Biochemist: The target is a bacterial DUF5655 domain-containing protein: MDVDKALATQLANIEKRTGKTLAELQAIVQASGLTKHGECVNMLKTSLGMGHGDANTVVHTVKQLAVAGTASSARAPSTDRAESVPSDVLDALYSGAKTALRPIHDALLVRMHTLGAFESSPKKSYVSYRRSKQFCMIGPATNSRVEVGLNVRGLQAQDRLEELPAGQMCQYKVRVTDVSQVDDELIAWIALAYEGA

The starting minibinder is: SPPLSRRVRRIFRRLRRDVRGEDLREVARLIRLYARKLLRDPDFRRMPRKEQNNYIDQMDFMIANEVDSRDVEDYVENVLR

Structural biologist: Every structure and outcome here reflects how a prediction model sees the interface, with nothing measured at the bench.

Biochemist: What does M62L + D74N + Y75Q do to the binder in the first round?

Structural biologist: Computed binding goes down. On binder helix 5, N74 loses aspartate's salt bridge to target R130 and its hydrogen bond to the target's Q134 backbone. Q75 still hydrogen-bonds to target G167 but no longer packs there, while L62, on helix 4, stays against target M169. The missing charge and ring are both plausible causes.

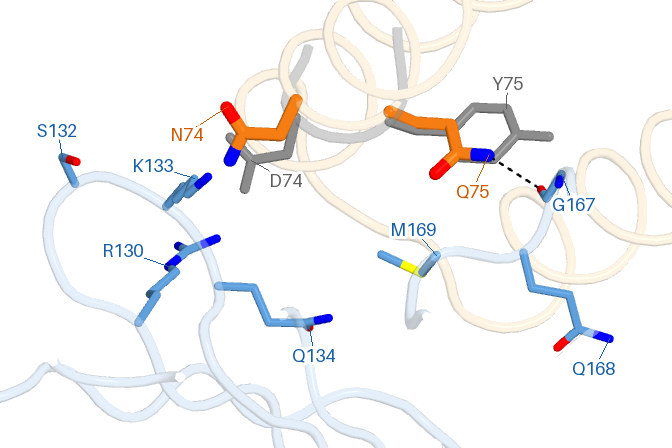
Y75Q and D74N near target R130, Q134 and G167, with old side chains gray, new ones orange and target residues blue. Throughout, dashed lines are the polar contacts of just the one model drawn; the text goes by what most predictions agree on, which may be fewer bonds.

Biochemist: Back on the starting design, what about Y55H + D71Y?

Structural biologist: A large predicted loss. Tyrosine at binder 71 trades salt bridges with target K123 and R130 for contact with target M169. On helix 4, the smaller H55 no longer reaches target A166, and binder Q58 lets go of target Q168 and M169.

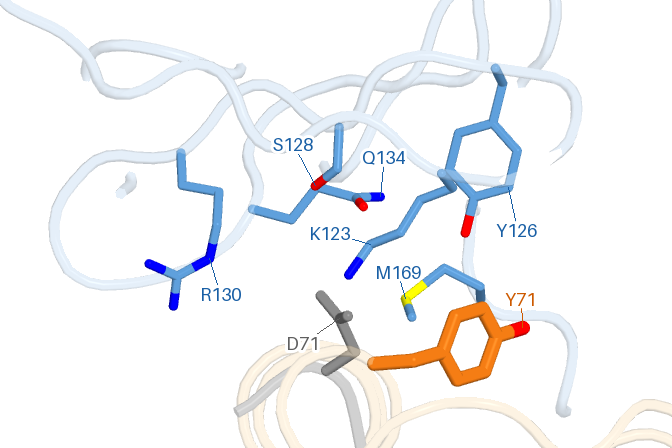
D71Y among target K123, R130 and M169.

Biochemist: How does A64D + Y75W fare?

Structural biologist: It is predicted to improve binding and becomes the best design so far. Binder W75 keeps the hydrogen bond to target G167 and lies against target M169, whose backbone gains a hydrogen bond from binder N78. D64, like alanine, only grazes target K124. The larger ring may seat helix 5 better, though neither change is tried alone.

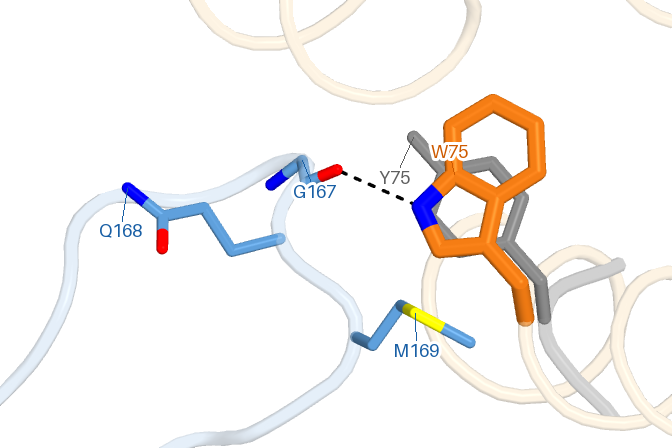
Y75W beside target G167, Q168 and M169.

Biochemist: Building on that, what comes of Q58R + F61W?

Structural biologist: Computed binding drops sharply. Binder Q58 fits along the target's G167 to M169 loop and hydrogen-bonds to its backbone; arginine bonds to target Q168 instead and covers less of the loop. W61 keeps phenylalanine's target partners, Y126, M137 and M169, so I suspect the arginine, without excluding tryptophan's bulk.

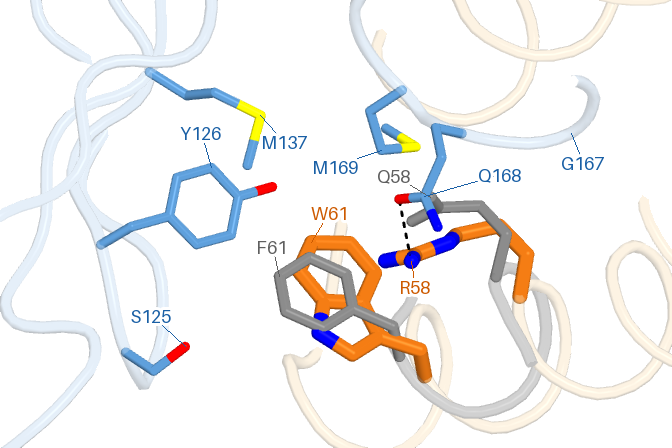
F61W and Q58R with target Y126, M137, Q168 and M169.

Biochemist: And D71Y + V79H?

Structural biologist: That is predicted to impair binding greatly. Binder H79 adds a hydrogen bond to the backbone of target G167, but Y71 gives up both salt bridges to rest on target Q134 and M169. A bulky ring probably suits the space beside target K123 and R130 poorly.

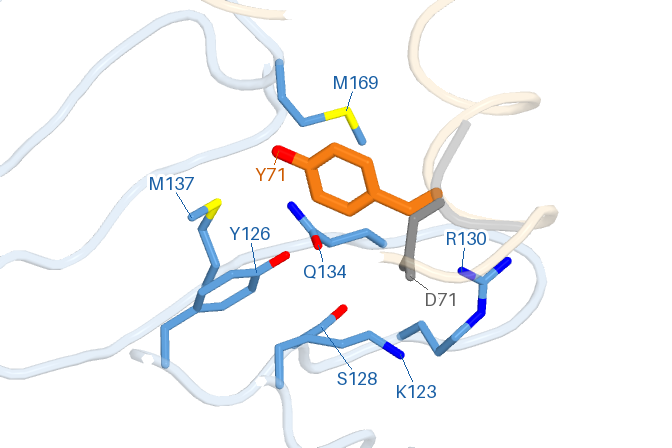
D71Y with target K123, R130, Q134 and M169.

Biochemist: What happens with F61Q + R70I?

Structural biologist: A predicted loss. Binder Q61 leaves the hydrophobic patch of target Y126, M137 and M169. I70, on helix 5, stays against target R130 but cannot replace arginine's salt bridge to target E119. Either loss could contribute.

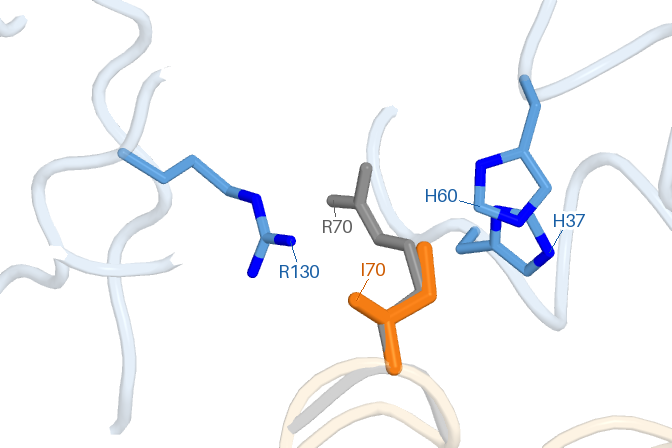
R70I with target H37, H60 and R130, the old binder overlaid on the new pose.

Biochemist: What about A28V + F61E + D64E?

Structural biologist: Computed binding falls. Binder E61 loses the ring's hydrophobic contacts, E64 still only brushes target K124, and position 28, on helix 2, has no stable target contact either way. Lost packing is the visible difference, although valine could matter within the binder's own fold.

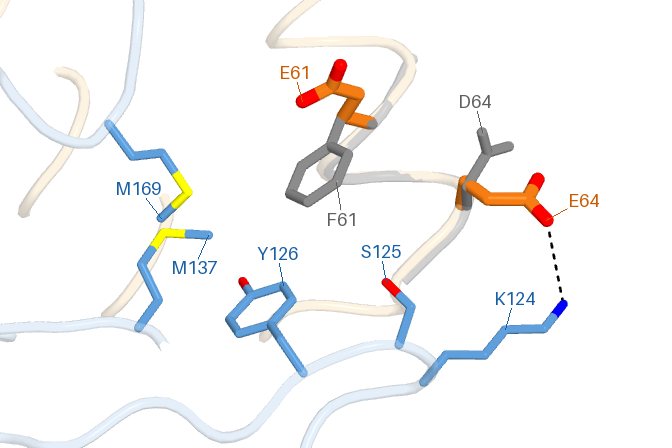
F61E and D64E near target K124, Y126, M137 and M169.

Biochemist: How does the round with N65E + E66I + D74K turn out?

Structural biologist: It brings a large predicted loss, and the binder cannot be placed reliably. Beforehand, binder N65 hydrogen-bonds to target S125, while E66 and D74 pair with target K124 and R130. Removing one acid and reversing the other's charge probably clashes with this basic surface.

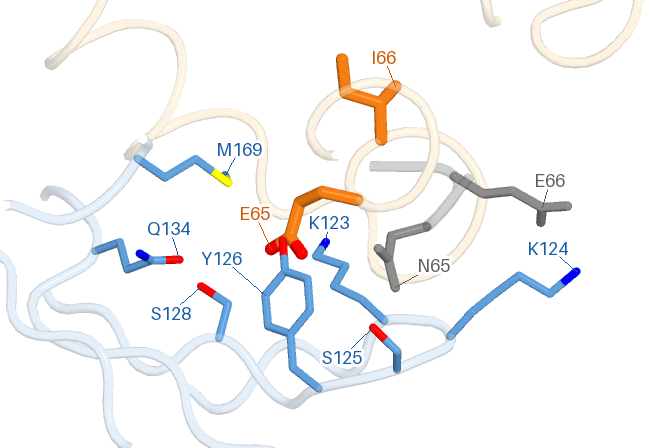
N65E and E66I near target K124, S125 and Y126, the variant overlaid on the earlier pose.

Biochemist: And Y55P + F61M + D71G?

Structural biologist: These are predicted to impair binding. Binder P55 hardly reaches target G167, M61 leaves the hydrophobic patch, and G71 has no side chain for salt bridges. Proline and glycine may also destabilize their helices.

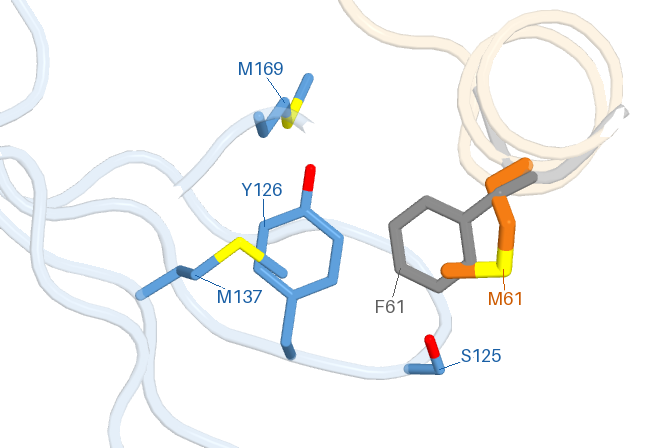
F61M beside target Y126, M137 and M169.

Biochemist: What does Q58R + D74N do?

Structural biologist: Computed binding goes down steeply. Binder R58 again loses the backbone bond to target M169, and N74 loses its links to target R130 and Q134. Salt bridges from binder D68 to target K123 and binder R70 to target E119 also disappear, suggesting a wider loosening.

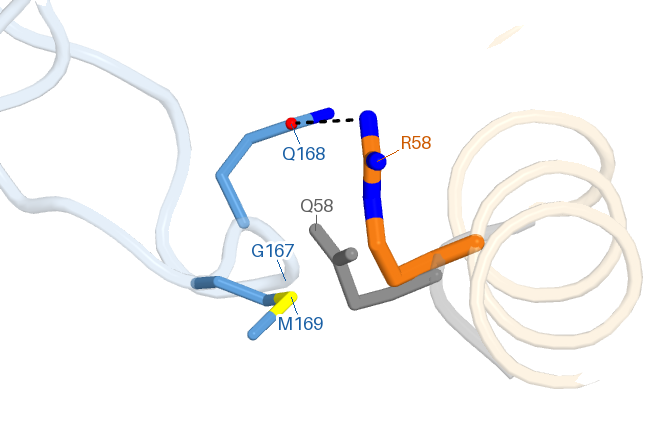
Q58R against target G167, Q168 and M169.

Biochemist: What about N65Q + D68P?

Structural biologist: A predicted loss, with a shifted pose. The longer binder Q65 adds contacts with target K123 and K124, including a backbone hydrogen bond. But P68, in the loop between helices 4 and 5, loses the salt bridge to target K123, and binder D71 and D74 each lose one too, which may outweigh those additions.

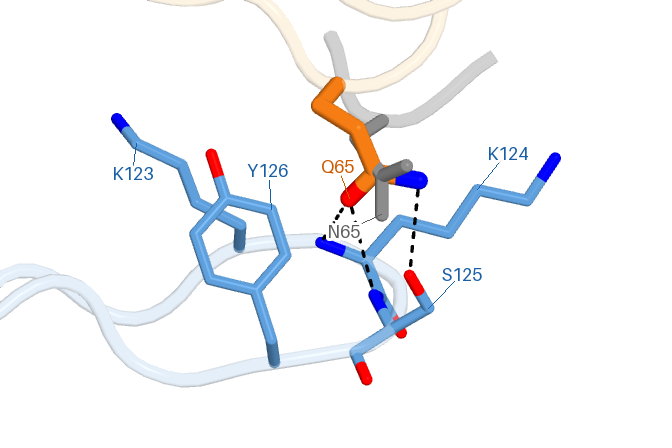
N65Q along target K123, K124, S125 and Y126.

Biochemist: How about Y55E + N65P + E66K?

Structural biologist: Computed binding falls a long way, leaving no trustworthy pose to inspect. Presumably proline disturbs helix 4 and forfeits the bonds to target S125, lysine brings like charge to target K124, and glutamate poorly replaces a ring lying on target A166 and G167.

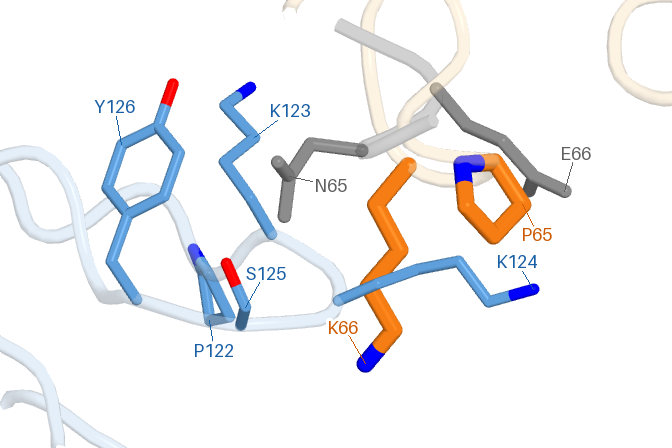
N65P and E66K near target K123, K124 and S125, the variant overlaid on the earlier pose.

Biochemist: What comes of E22K + F61E + N65Q?

Structural biologist: Computed binding goes up, making this the best design so far. Binder Q65 keeps the bonds to target S125, adds one to the target's K124 backbone, and packs against target K123 and Y126. E61 only skims target S125, and K22, in a loop, has no lasting target contact. The pose shifts, costing some packing and binder D71's bridge to target R130. Glutamine's reach may pay off when binder D68 is retained, but N65Q and F61E each also appear in losing rounds, so the credit belongs to the combination.

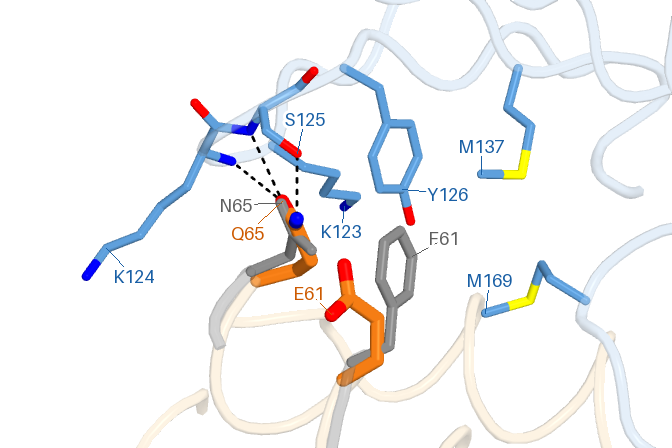
N65Q and F61E with target K123, K124, S125 and Y126.

Biochemist: From that design, what does D64N + E66R do?

Structural biologist: Predicted binding is about level, so neither change is kept. Binder R66 loses the salt bridge to target K124, while N64 gains a hydrogen bond to that lysine. The two may offset each other, or the bridge may matter little.

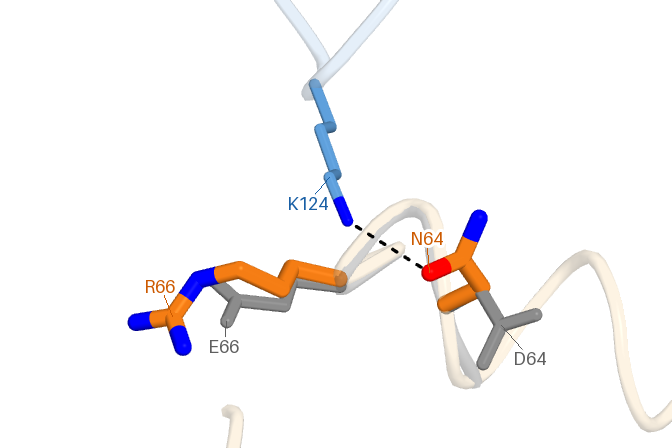
E66R and D64N beside target K124.

Biochemist: And E66D + D71N?

Structural biologist: Computed binding hardly moves, and the best design so far stands. The shorter binder D66 loses the bridge to target K124, and N71 swaps the bridge to target K123 for a hydrogen bond to target Q134. In this design, a small neutral polar residue seems acceptable at 71.

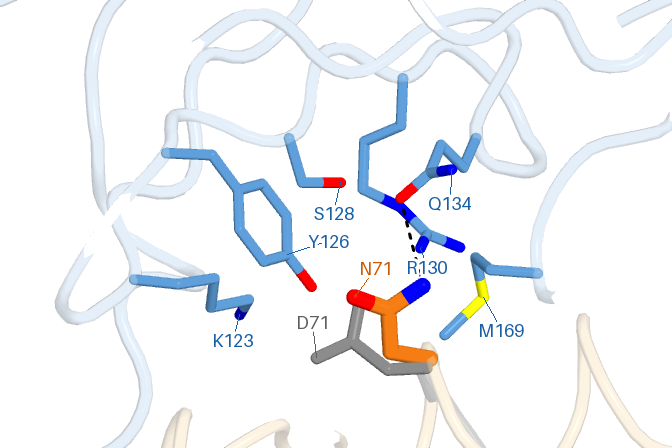
D71N near target K123, R130 and Q134, the old binder overlaid on the new pose.

Biochemist: What happens with E61D + R70T?

Structural biologist: Essentially no predicted difference, so these are not carried forward. Binder position 61 has little contact to lose. T70 gives up the bridge to target E119 but also removes a positive charge beside target R130, perhaps an even trade. The pose shifts, and binder W75 settles against target G167.

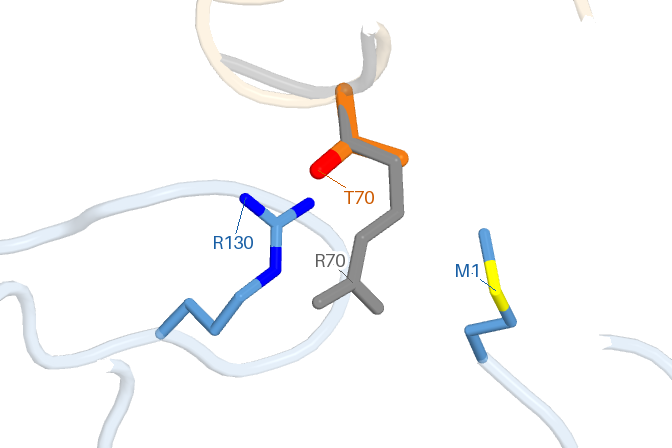
R70T with target M1 and R130, the old binder overlaid on the new pose.

Biochemist: How does Y55T + D68W + W75H fare?

Structural biologist: It is predicted to impair binding severely, and no dependable placement emerges. The changes shrink both aromatic residues on the target's G167 to M169 loop and put bulk where an acid pairs with target K123. Any of them could be responsible.

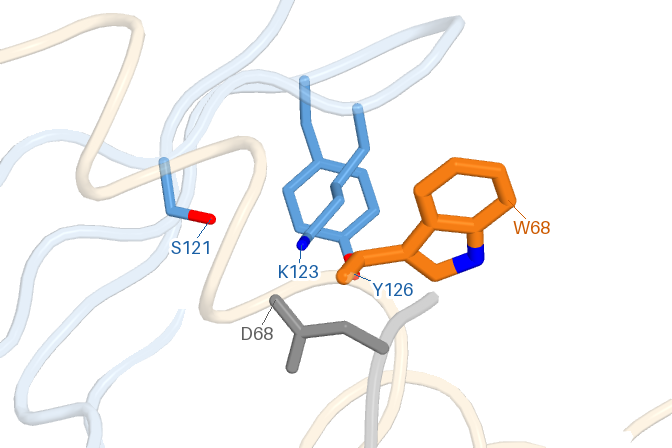
D68W near target S121, K123 and Y126, the variant overlaid on the earlier pose.

Biochemist: What about M62W + D74T + W75Y?

Structural biologist: A large predicted loss. Binder W62 and Y75 both still contact target M169, but T74 loses the links to target R130 and Q134, and binder N78 loses a hydrogen bond to target N151. Binder D68 and D71 pick up bridges to target R130, apparently without making up the difference.

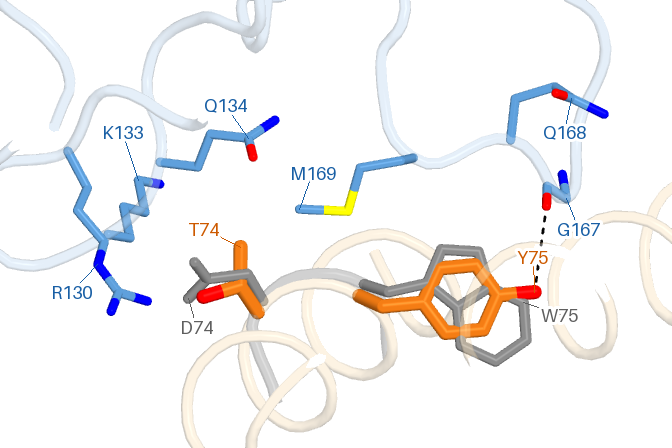
W75Y and D74T with target R130, Q134, G167 and M169.

Biochemist: Which design comes out best overall?

Structural biologist: The one carrying E22K + F61E + A64D + N65Q + Y75W, a predicted gain over the start with a confidently modelled interface: SPPLSRRVRRIFRRLRRDVRGKDLREVARLIRLYARKLLRDPDFRRMPRKEQNNYIDQMDEMIDQEVDSRDVEDWVENVLR

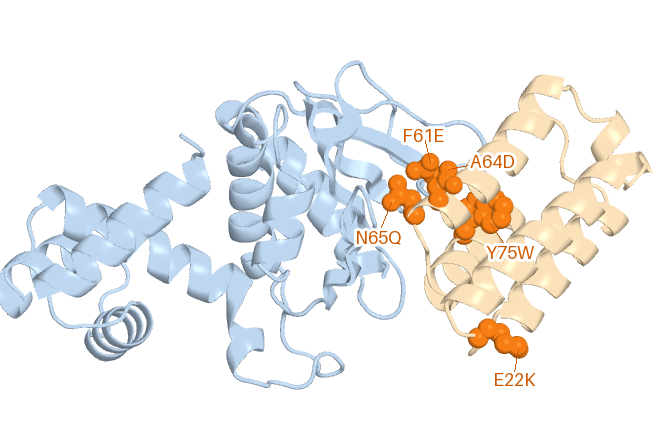
The whole final complex, target pale blue and binder pale orange, with side chains that differ from the start as orange spheres.

Biochemist: So what does this target want from a binder?

Structural biologist: The predictions favor helices 4 and 5 gripping two target loops and the basic surface nearby, though every lesson is inferred from grouped changes. Against the target's G167 to M169 loop, they favor binder Y55 and W75 as large aromatics, M62 for hydrophobic packing, and Q58 and N78 as amides that bond to backbone. At the target's K123 to Y126 loop, they favor an amide at binder 65, glutamine in the best combination. Acids at binder 68 and 74 complement target K123 and R130, and every round replacing either is a predicted loss.

Binder 71 appears to need a small polar side chain, while 64, 66 and 70 tolerate some variation, and the ring at 61 is dispensable in the best design. The predictions argue against arginine at 58, tyrosine at 71, proline or glycine in the contacting segment, and stripping several anchoring contacts at once.